Researcher: The target is a DUF192 domain-containing protein from Syntrophothermus: MLVINLTRNQVLAERAVYAGTFWSRFRGWMGKKTAEFGEALLLDPCRSVHTFWMRFPIDVVFVSADGLVVHVIEKMEPFRFSPVVRRAKLVIELPPGVVSRTGTRAGDRLMLQNSGGIFL

The starting nanobody, numbered sequentially like the target, is: QVQLQESGGGLVQAGGSLRLSCAASGRTSSIVLTGWYRQAPGKERELVATILRNGNTYYADSVRGRFTIARDNAKNTVYLQMNSLNPEDTAVYYCNAATLRERGAGTVNYWGQGTQVTVSS

Backbone model:
Amino acid sequence: MLVINLTRNQVLAERAVYAGTFWSRFRGWMGKKTAEFGEALLLDPCRSVHTFWMRFPIDVVFVSADGLVVHVIEKMEPFRFSPVVRRAKLVIELPPGVVSRTGTRAGDRLMLQNSGGIFL
Amino acid sequence: QVQLQESGGGLVQAGGSLRLSCAASGRTSSIVLTGWYRQAPGKERELVATILRNGNTYYADSVRGRFTIARDNAKNTVYLQMNSLNPEDTAVYYCNAATLRERGAGTVNYWGQGTQVTVSS
Repeated sequence: MLVINLTRNQVLAERAVYAGTFWSRFRGWMGKKTAEFGEALLLDPCRSVHTFWMRFPIDVVFVSADGLVVHVIEKMEPFRFSPVVRRAKLVIELPPGVVSRTGTRAGDRLMLQNSGGIFL
Repeated sequence: QVQLQESGGGLVQAGGSLRLSCAASGRTSSIVLTGWYRQAPGKERELVATILRNGNTYYADSVRGRFTIARDNAKNTVYLQMNSLNPEDTAVYYCNAATLRERGAGTVNYWGQGTQVTVSS
């Protein structure tokens, strides 16, 4: 699954994994040793994340139902809770530095695309 | 390296049509998406339309239903058909092609020089 920042013409991830179940959203990237650029985890529905038992910091992008970035956290350290972002429908977890590298910020428009077409 | 050449801009009356072209040369096989952006005086550059390598398209809300983006792979050219133009569409239109970085997230973006579109009332 591709995650694209249309506003900035940047690809955030090439290999995004969808986590739509309660257990997959809760588990997230817990225990994962590393995350490479090109990877992402899409938590849907989701308005808040945790980093307990994470082994590396992550970038976190909160997205509204219509694909608008509503909040961003860069380099969220392990063993933290995010705020609850009430306007968010889904959350994208990224390797640290992706937000900075792509210039992604609140107000940007995203597109999520899988092999079956546009997801968001 | 990718080079982009825009054409087709100009002056048109409100309600009229224009067709912009973006011809790509160089390492065109590495392009994953091509988009049209526009910038009016005093405003930030905004997305108009984009087309992905797989043919999927996206349009900004302000142009949906009036503009159509299409690609001719044989000519390495992306077109923007602009119908029902109004004065608010007046801007410099830029073509952008994005290529993936070899090692991770993000893209290398290539921009054309821009083409002026002016819509008179």

Modeller: Every gain, loss or tie described here, like every structure, is computed rather than measured.

Researcher: What does L52M in CDR2 do?

Modeller: Predicted affinity is about unchanged. The binder's Leu52 rests against target Ile4, Met111 and Gln113, while methionine keeps only Met111. Binder Thr50 also loses target Leu6. A flexible hydrophobic side chain seems acceptable here despite the sparser contact.

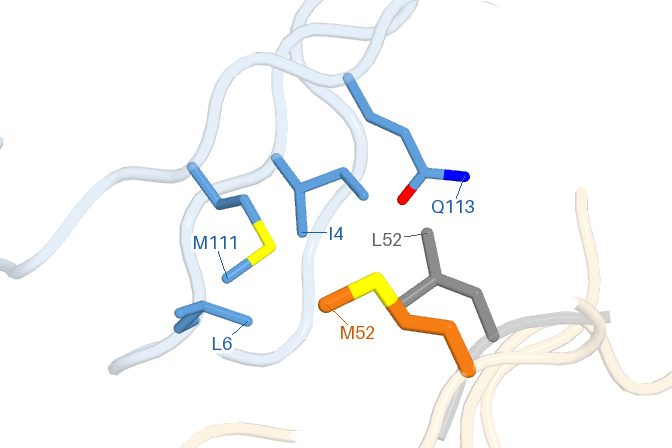
L52M near target Ile4, Leu6, Met111 and Gln113, with the old side chain gray, the new one orange and the target blue. These views use one predicted model apiece and draw its polar contacts as dashes; the text follows the consensus of the predictions, so the two can differ.

Researcher: And N54R, in the same loop?

Modeller: It ranks level with the reference, still the starting design. Binder Asn54 hydrogen-bonds to target Gln113, whereas arginine reaches the backbone of target Asn114. One polar link probably substitutes for the other.

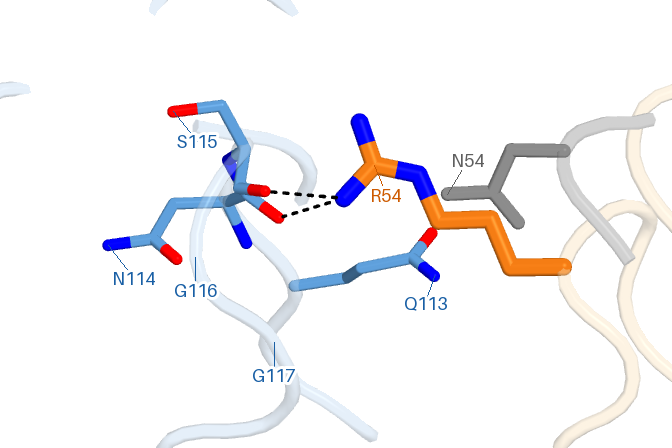
N54R with target Gln113, Asn114 and Ser115.

Researcher: What about L52Y with two CDR3 swaps, giving L52Y/R101E/R103Q?

Modeller: That is expected to reduce affinity. In the reference, binder Arg101 lies near the target's own Arg101, and binder Arg103 grazes that residue and target Phe37. Removing positive charge there sounds sensible, but the variant has no reliable placement, so I can't tell which swap hurts.

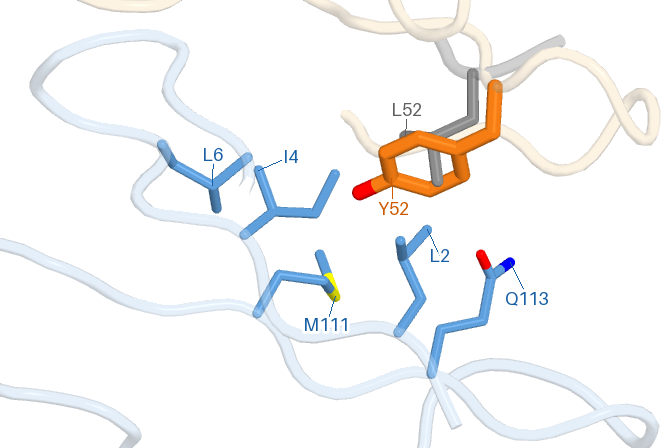
L52Y with target Ile4, Leu6, Met111 and Gln113.

Researcher: How does L52Q fare alone?

Modeller: The modelled interaction gets much weaker, and the binding position becomes uncertain. Glutamine is similar in size to the tolerated methionine but polar, which suggests that target Ile4 and Met111 need a hydrophobic partner.

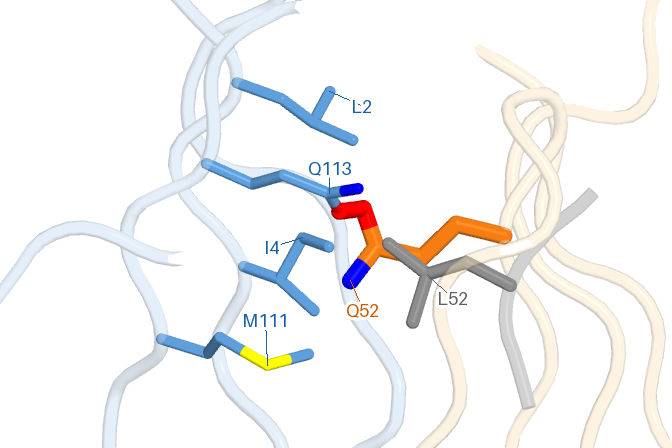
L52Q with target Leu2, Ile4, Met111 and Gln113.

Researcher: Does A97T in CDR3 matter?

Modeller: The ranking hardly moves. Either side chain only brushes target Asn9. Binder Thr107 and Asn109 trade hydrogen bonds to Asn9 for ones to target Val11 and Gln10 respectively, and the two Arg101 residues separate, with no net benefit.

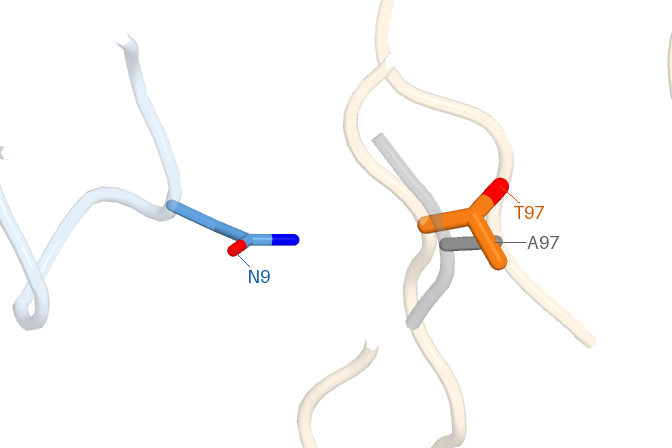
A97T beside target Asn9.

Researcher: And A105S, further along that loop?

Modeller: Expected affinity stays similar. Binder Ala105 contacts target Phe37 and Val98, and its backbone hydrogen-bonds to target Arg101. Serine merely skims that arginine. The backbone bond to target Val11 from binder Gly106 gives way to one from Thr107, and the Arg101 pair again parts, which may offset the losses.

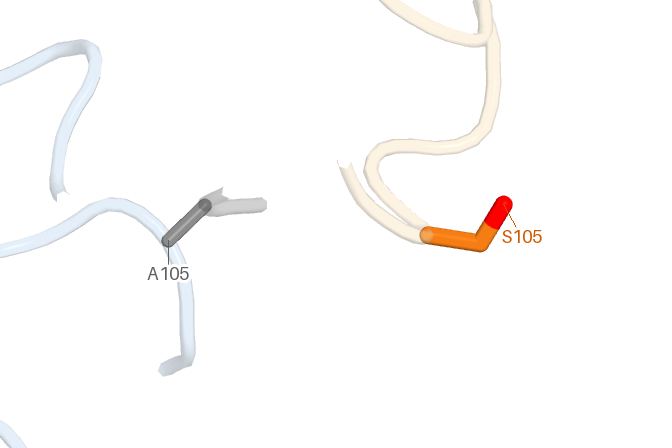
A105S, with the old binder laid onto the new pose and no target residue close enough to draw.

Researcher: What happens with T50R/A105L/G106R?

Modeller: It ranks lower. In the reference, binder Thr50 meets target Leu6, Ala105 sits by target Phe37 and Val98, and Gly106 pairs backbones with target Val11. Enlarging all three might crowd the interface, but without a dependable structure that is a guess.

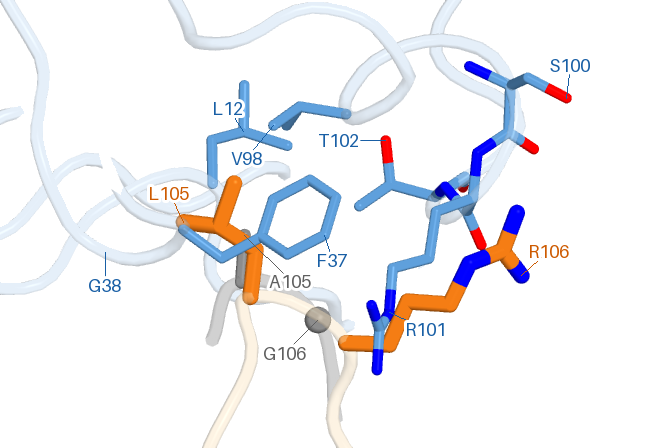
A105L/G106R laid onto the earlier design's pose, with target Phe37, Val98, Arg101 and Thr102.

Researcher: Back in CDR2, what about T57Y?

Modeller: This swap is expected to enhance affinity, and the variant becomes the reference. Binder Thr57 grazes target Ile118, and tyrosine adds only a faint touch of target Met111. Binder Asn109 shifts a hydrogen bond from target Asn9 to Gln10. These small changes don't really explain the gain.

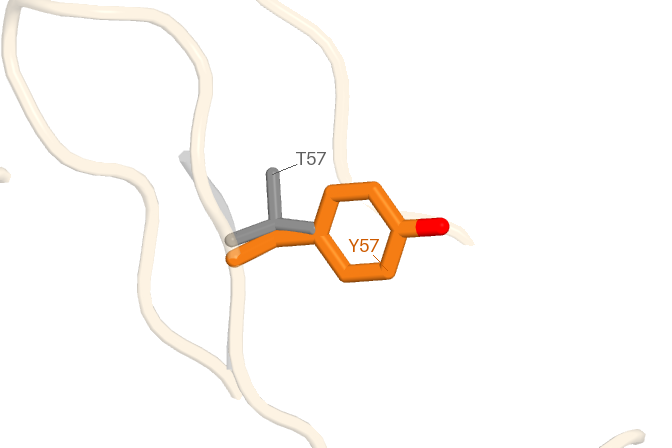
T57Y, with no target residue close enough to draw.

Researcher: What does T107S do in CDR3?

Modeller: It ties with the new reference and isn't kept. Binder Thr107 hydrogen-bonds to target Asn9 and Gln10 and leans on Gln10 and Val11. Serine gives up some Gln10 contact but adds a bond to the Val11 backbone. The retained hydroxyl seems to matter more than the missing methyl.

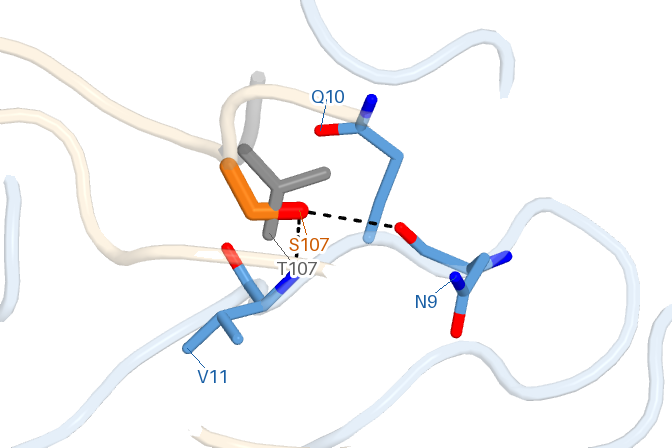
T107S with target Asn9, Gln10 and Val11.

Researcher: And A98I, also in CDR3?

Modeller: The modelled interaction is about as strong as before. Isoleucine extends alanine's contact with target Asn9 to Val11, but the nanobody shifts. Among other changes, binder Val32 reaches target Leu2, while binder Leu33 loses target Asn9 and Leu52 loses target Ile4. The exchanges apparently cancel.

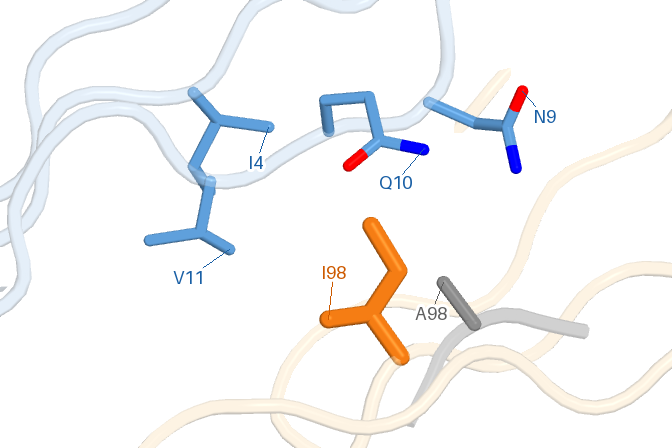
A98I with target Ile4, Asn9, Gln10 and Val11.

Researcher: How about L52W/N56T/T107I?

Modeller: Predicted affinity falls, and the nanobody docks differently. Binder Trp52 now covers target Ile4, Leu6 and Asn9 through Val11, and Thr56 moves to target Asn9. Ile107, lacking a hydroxyl, leaves its hydrogen-bonding site for target Met111 and Ile118 through Leu120. Either that lost anchor or tryptophan's bulk could drive the move.

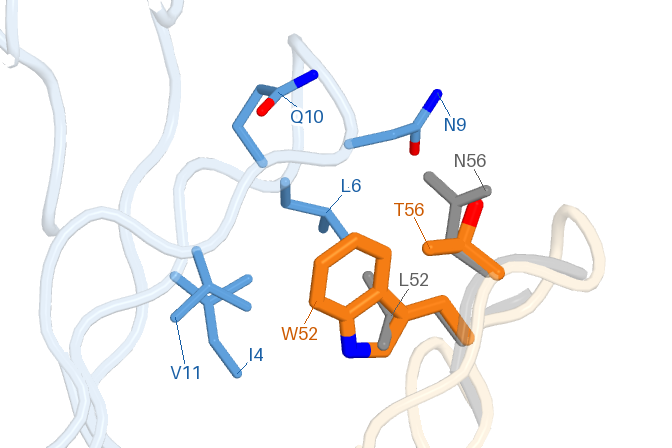
L52W/N56T, with the old binder laid onto the new pose, near target Ile4, Leu6, Asn9 and Val11.

Researcher: And L52F/N56S/T107S?

Modeller: The modelled interaction gets weaker. Binder Phe52 adds target Leu6 and Gln113 to leucine's contacts, Ser56 hydrogen-bonds to Gln113, and Ser107 holds target Asn9 through Val11. However, binder Leu33 loses target Asn9, and binder Glu44 loses its salt bridge to target Arg105. T107S alone is neutral, so suspicion falls on the CDR2 swaps or the combination.

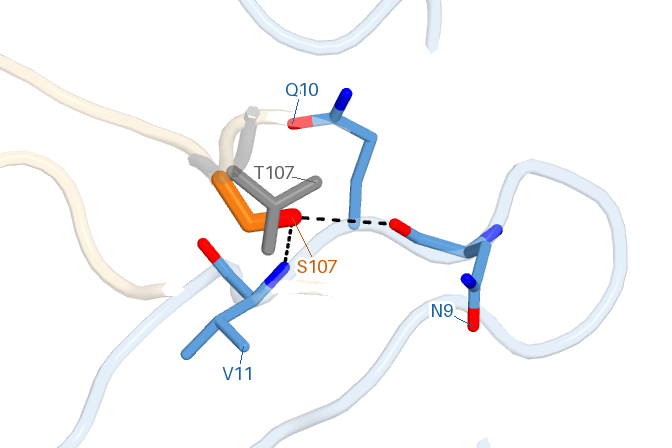
T107S in this variant, with target Asn9, Gln10 and Val11.

Researcher: What does A105P do?

Modeller: It ranks higher and is carried forward with T57Y. In the outgoing reference, binder Ala105 contacts only target Phe37, whereas proline also reaches target Val98 and Arg101. Its compact, nonpolar ring plausibly fits this patch better than alanine or serine, and may stiffen CDR3.

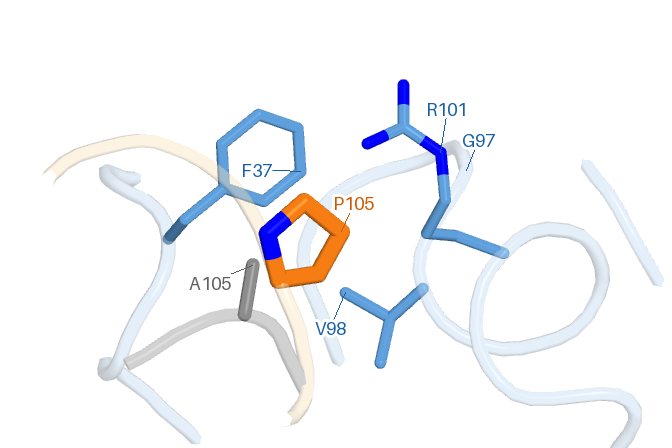
A105P with target Phe37, Gly97, Val98 and Arg101.

Researcher: What if two CDR1 swaps join T107S, as S29R/L33F/T107S?

Modeller: The modelled interaction gets stronger, making this the reference. Binder Leu33 touches only target Asn9, while phenylalanine also spans the hydrophobic Ile4 and Val11, and neighbouring binder Val32 gains target Leu2. Ser107 again adds a bond to the target Val11 backbone, although binder Tyr37 and Asn96 each lose a hydrogen bond to target Asn9. Binder position 29 has no lasting contact either way. Phe33 is a plausible contributor, but no variant isolates it.

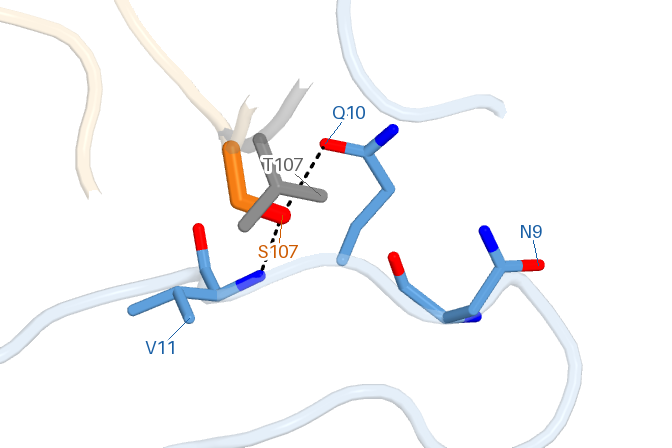
T107S in this variant, beside target Asn9, Gln10 and Val11.

Researcher: From there, what about F33L/L52F/N54D?

Modeller: It ranks far lower. Returning binder position 33 to leucine gives up target Val11, and binder Val32 and Trp111 lose target Leu2 and Asn9 respectively. Phe52 adds target Leu6, and Asp54 keeps the hydrogen bond to target Gln113 while introducing a charge. The lost packing may contribute, but the swaps can't be separated.

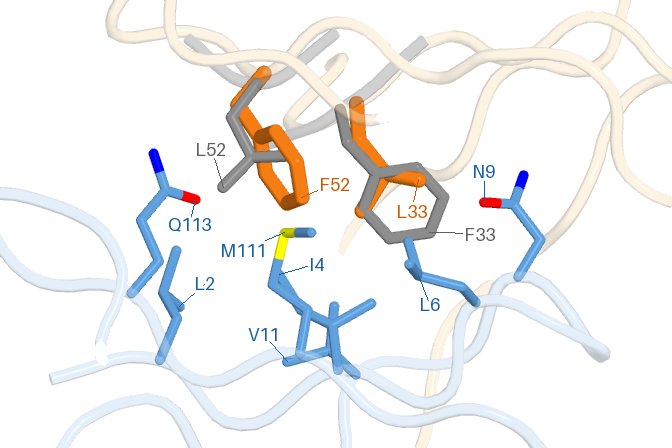
F33L/L52F with target Ile4, Leu6, Asn9, Val11 and Met111.

Researcher: And L52F/N56F/G106D?

Modeller: Expected affinity drops sharply. Binder Phe52 again adds target Leu6, Phe56 reaches target Gly117 as well as Ile118, and Asp106 forms a salt bridge with target Arg101, where glycine only skimmed the surface. Meanwhile binder Val32 loses target Leu2, Pro105 loses target Val98, and Ser107 loses its backbone bond to target Gln10. The new contacts may come at the expense of the existing fit.

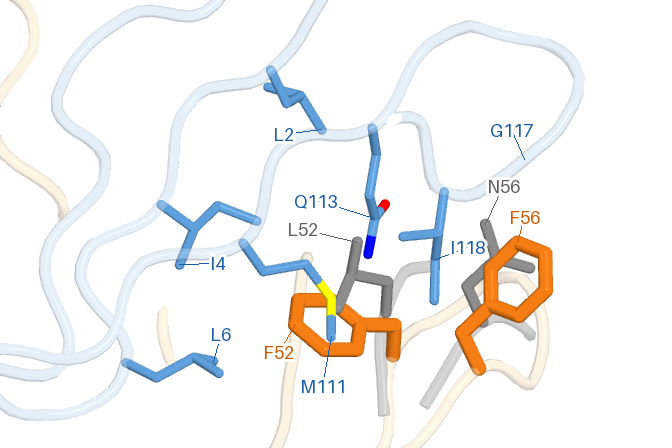
L52F/N56F with target Ile4, Leu6, Met111, Gly117 and Ile118.

Researcher: Which design is best overall?

Modeller: The one carrying S29R/L33F/T57Y/A105P/T107S, which ranks far above the start and has a confidently predicted interface: QVQLQESGGGLVQAGGSLRLSCAASGRTRSIVFTGWYRQAPGKERELVATILRNGNYYYADSVRGRFTIARDNAKNTVYLQMNSLNPEDTAVYYCNAATLRERGPGSVNYWGQGTQVTVSS

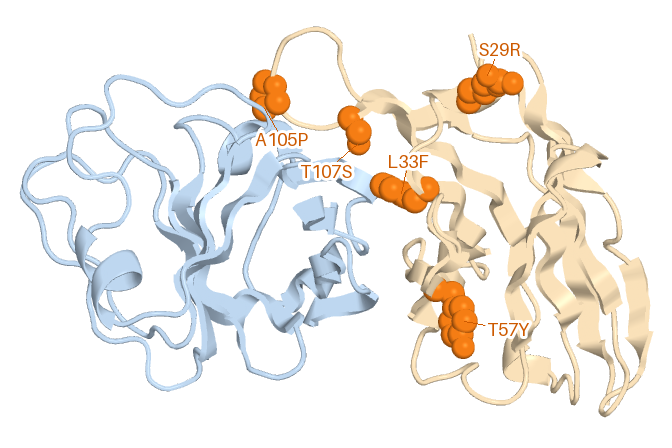
The whole final complex, with the target pale blue, the binder pale orange and side chains that differ from the start as orange spheres.

Researcher: So what does this target want from a binder?

Modeller: The predictions favor hydrophobic cover beside a hydrogen-bonded strand. Target Asn9, Gln10 and Val11 suit serine or threonine at binder position 107, supported by Asn109. Binder Phe33 covers target Ile4, Asn9 and Val11, while Tyr37, Leu47, Thr50 and Tyr58 surround target Leu6. Binder position 52 suits leucine or methionine, and position 54 accepts asparagine or arginine as a hydrogen-bonding partner. Proline is favored at 105, against target Phe37, Val98 and Arg101, and so is tyrosine at 57, for unclear reasons.

The predictions argue against polar glutamine at 52. Every variant with an aromatic there also ranks lower, though always alongside other swaps. Replacing Gly106 or removing the hydroxyl at 107 deserves similar caution. Extra contacts, even a salt bridge to target Arg101, don't guarantee better predicted affinity when the existing fit suffers.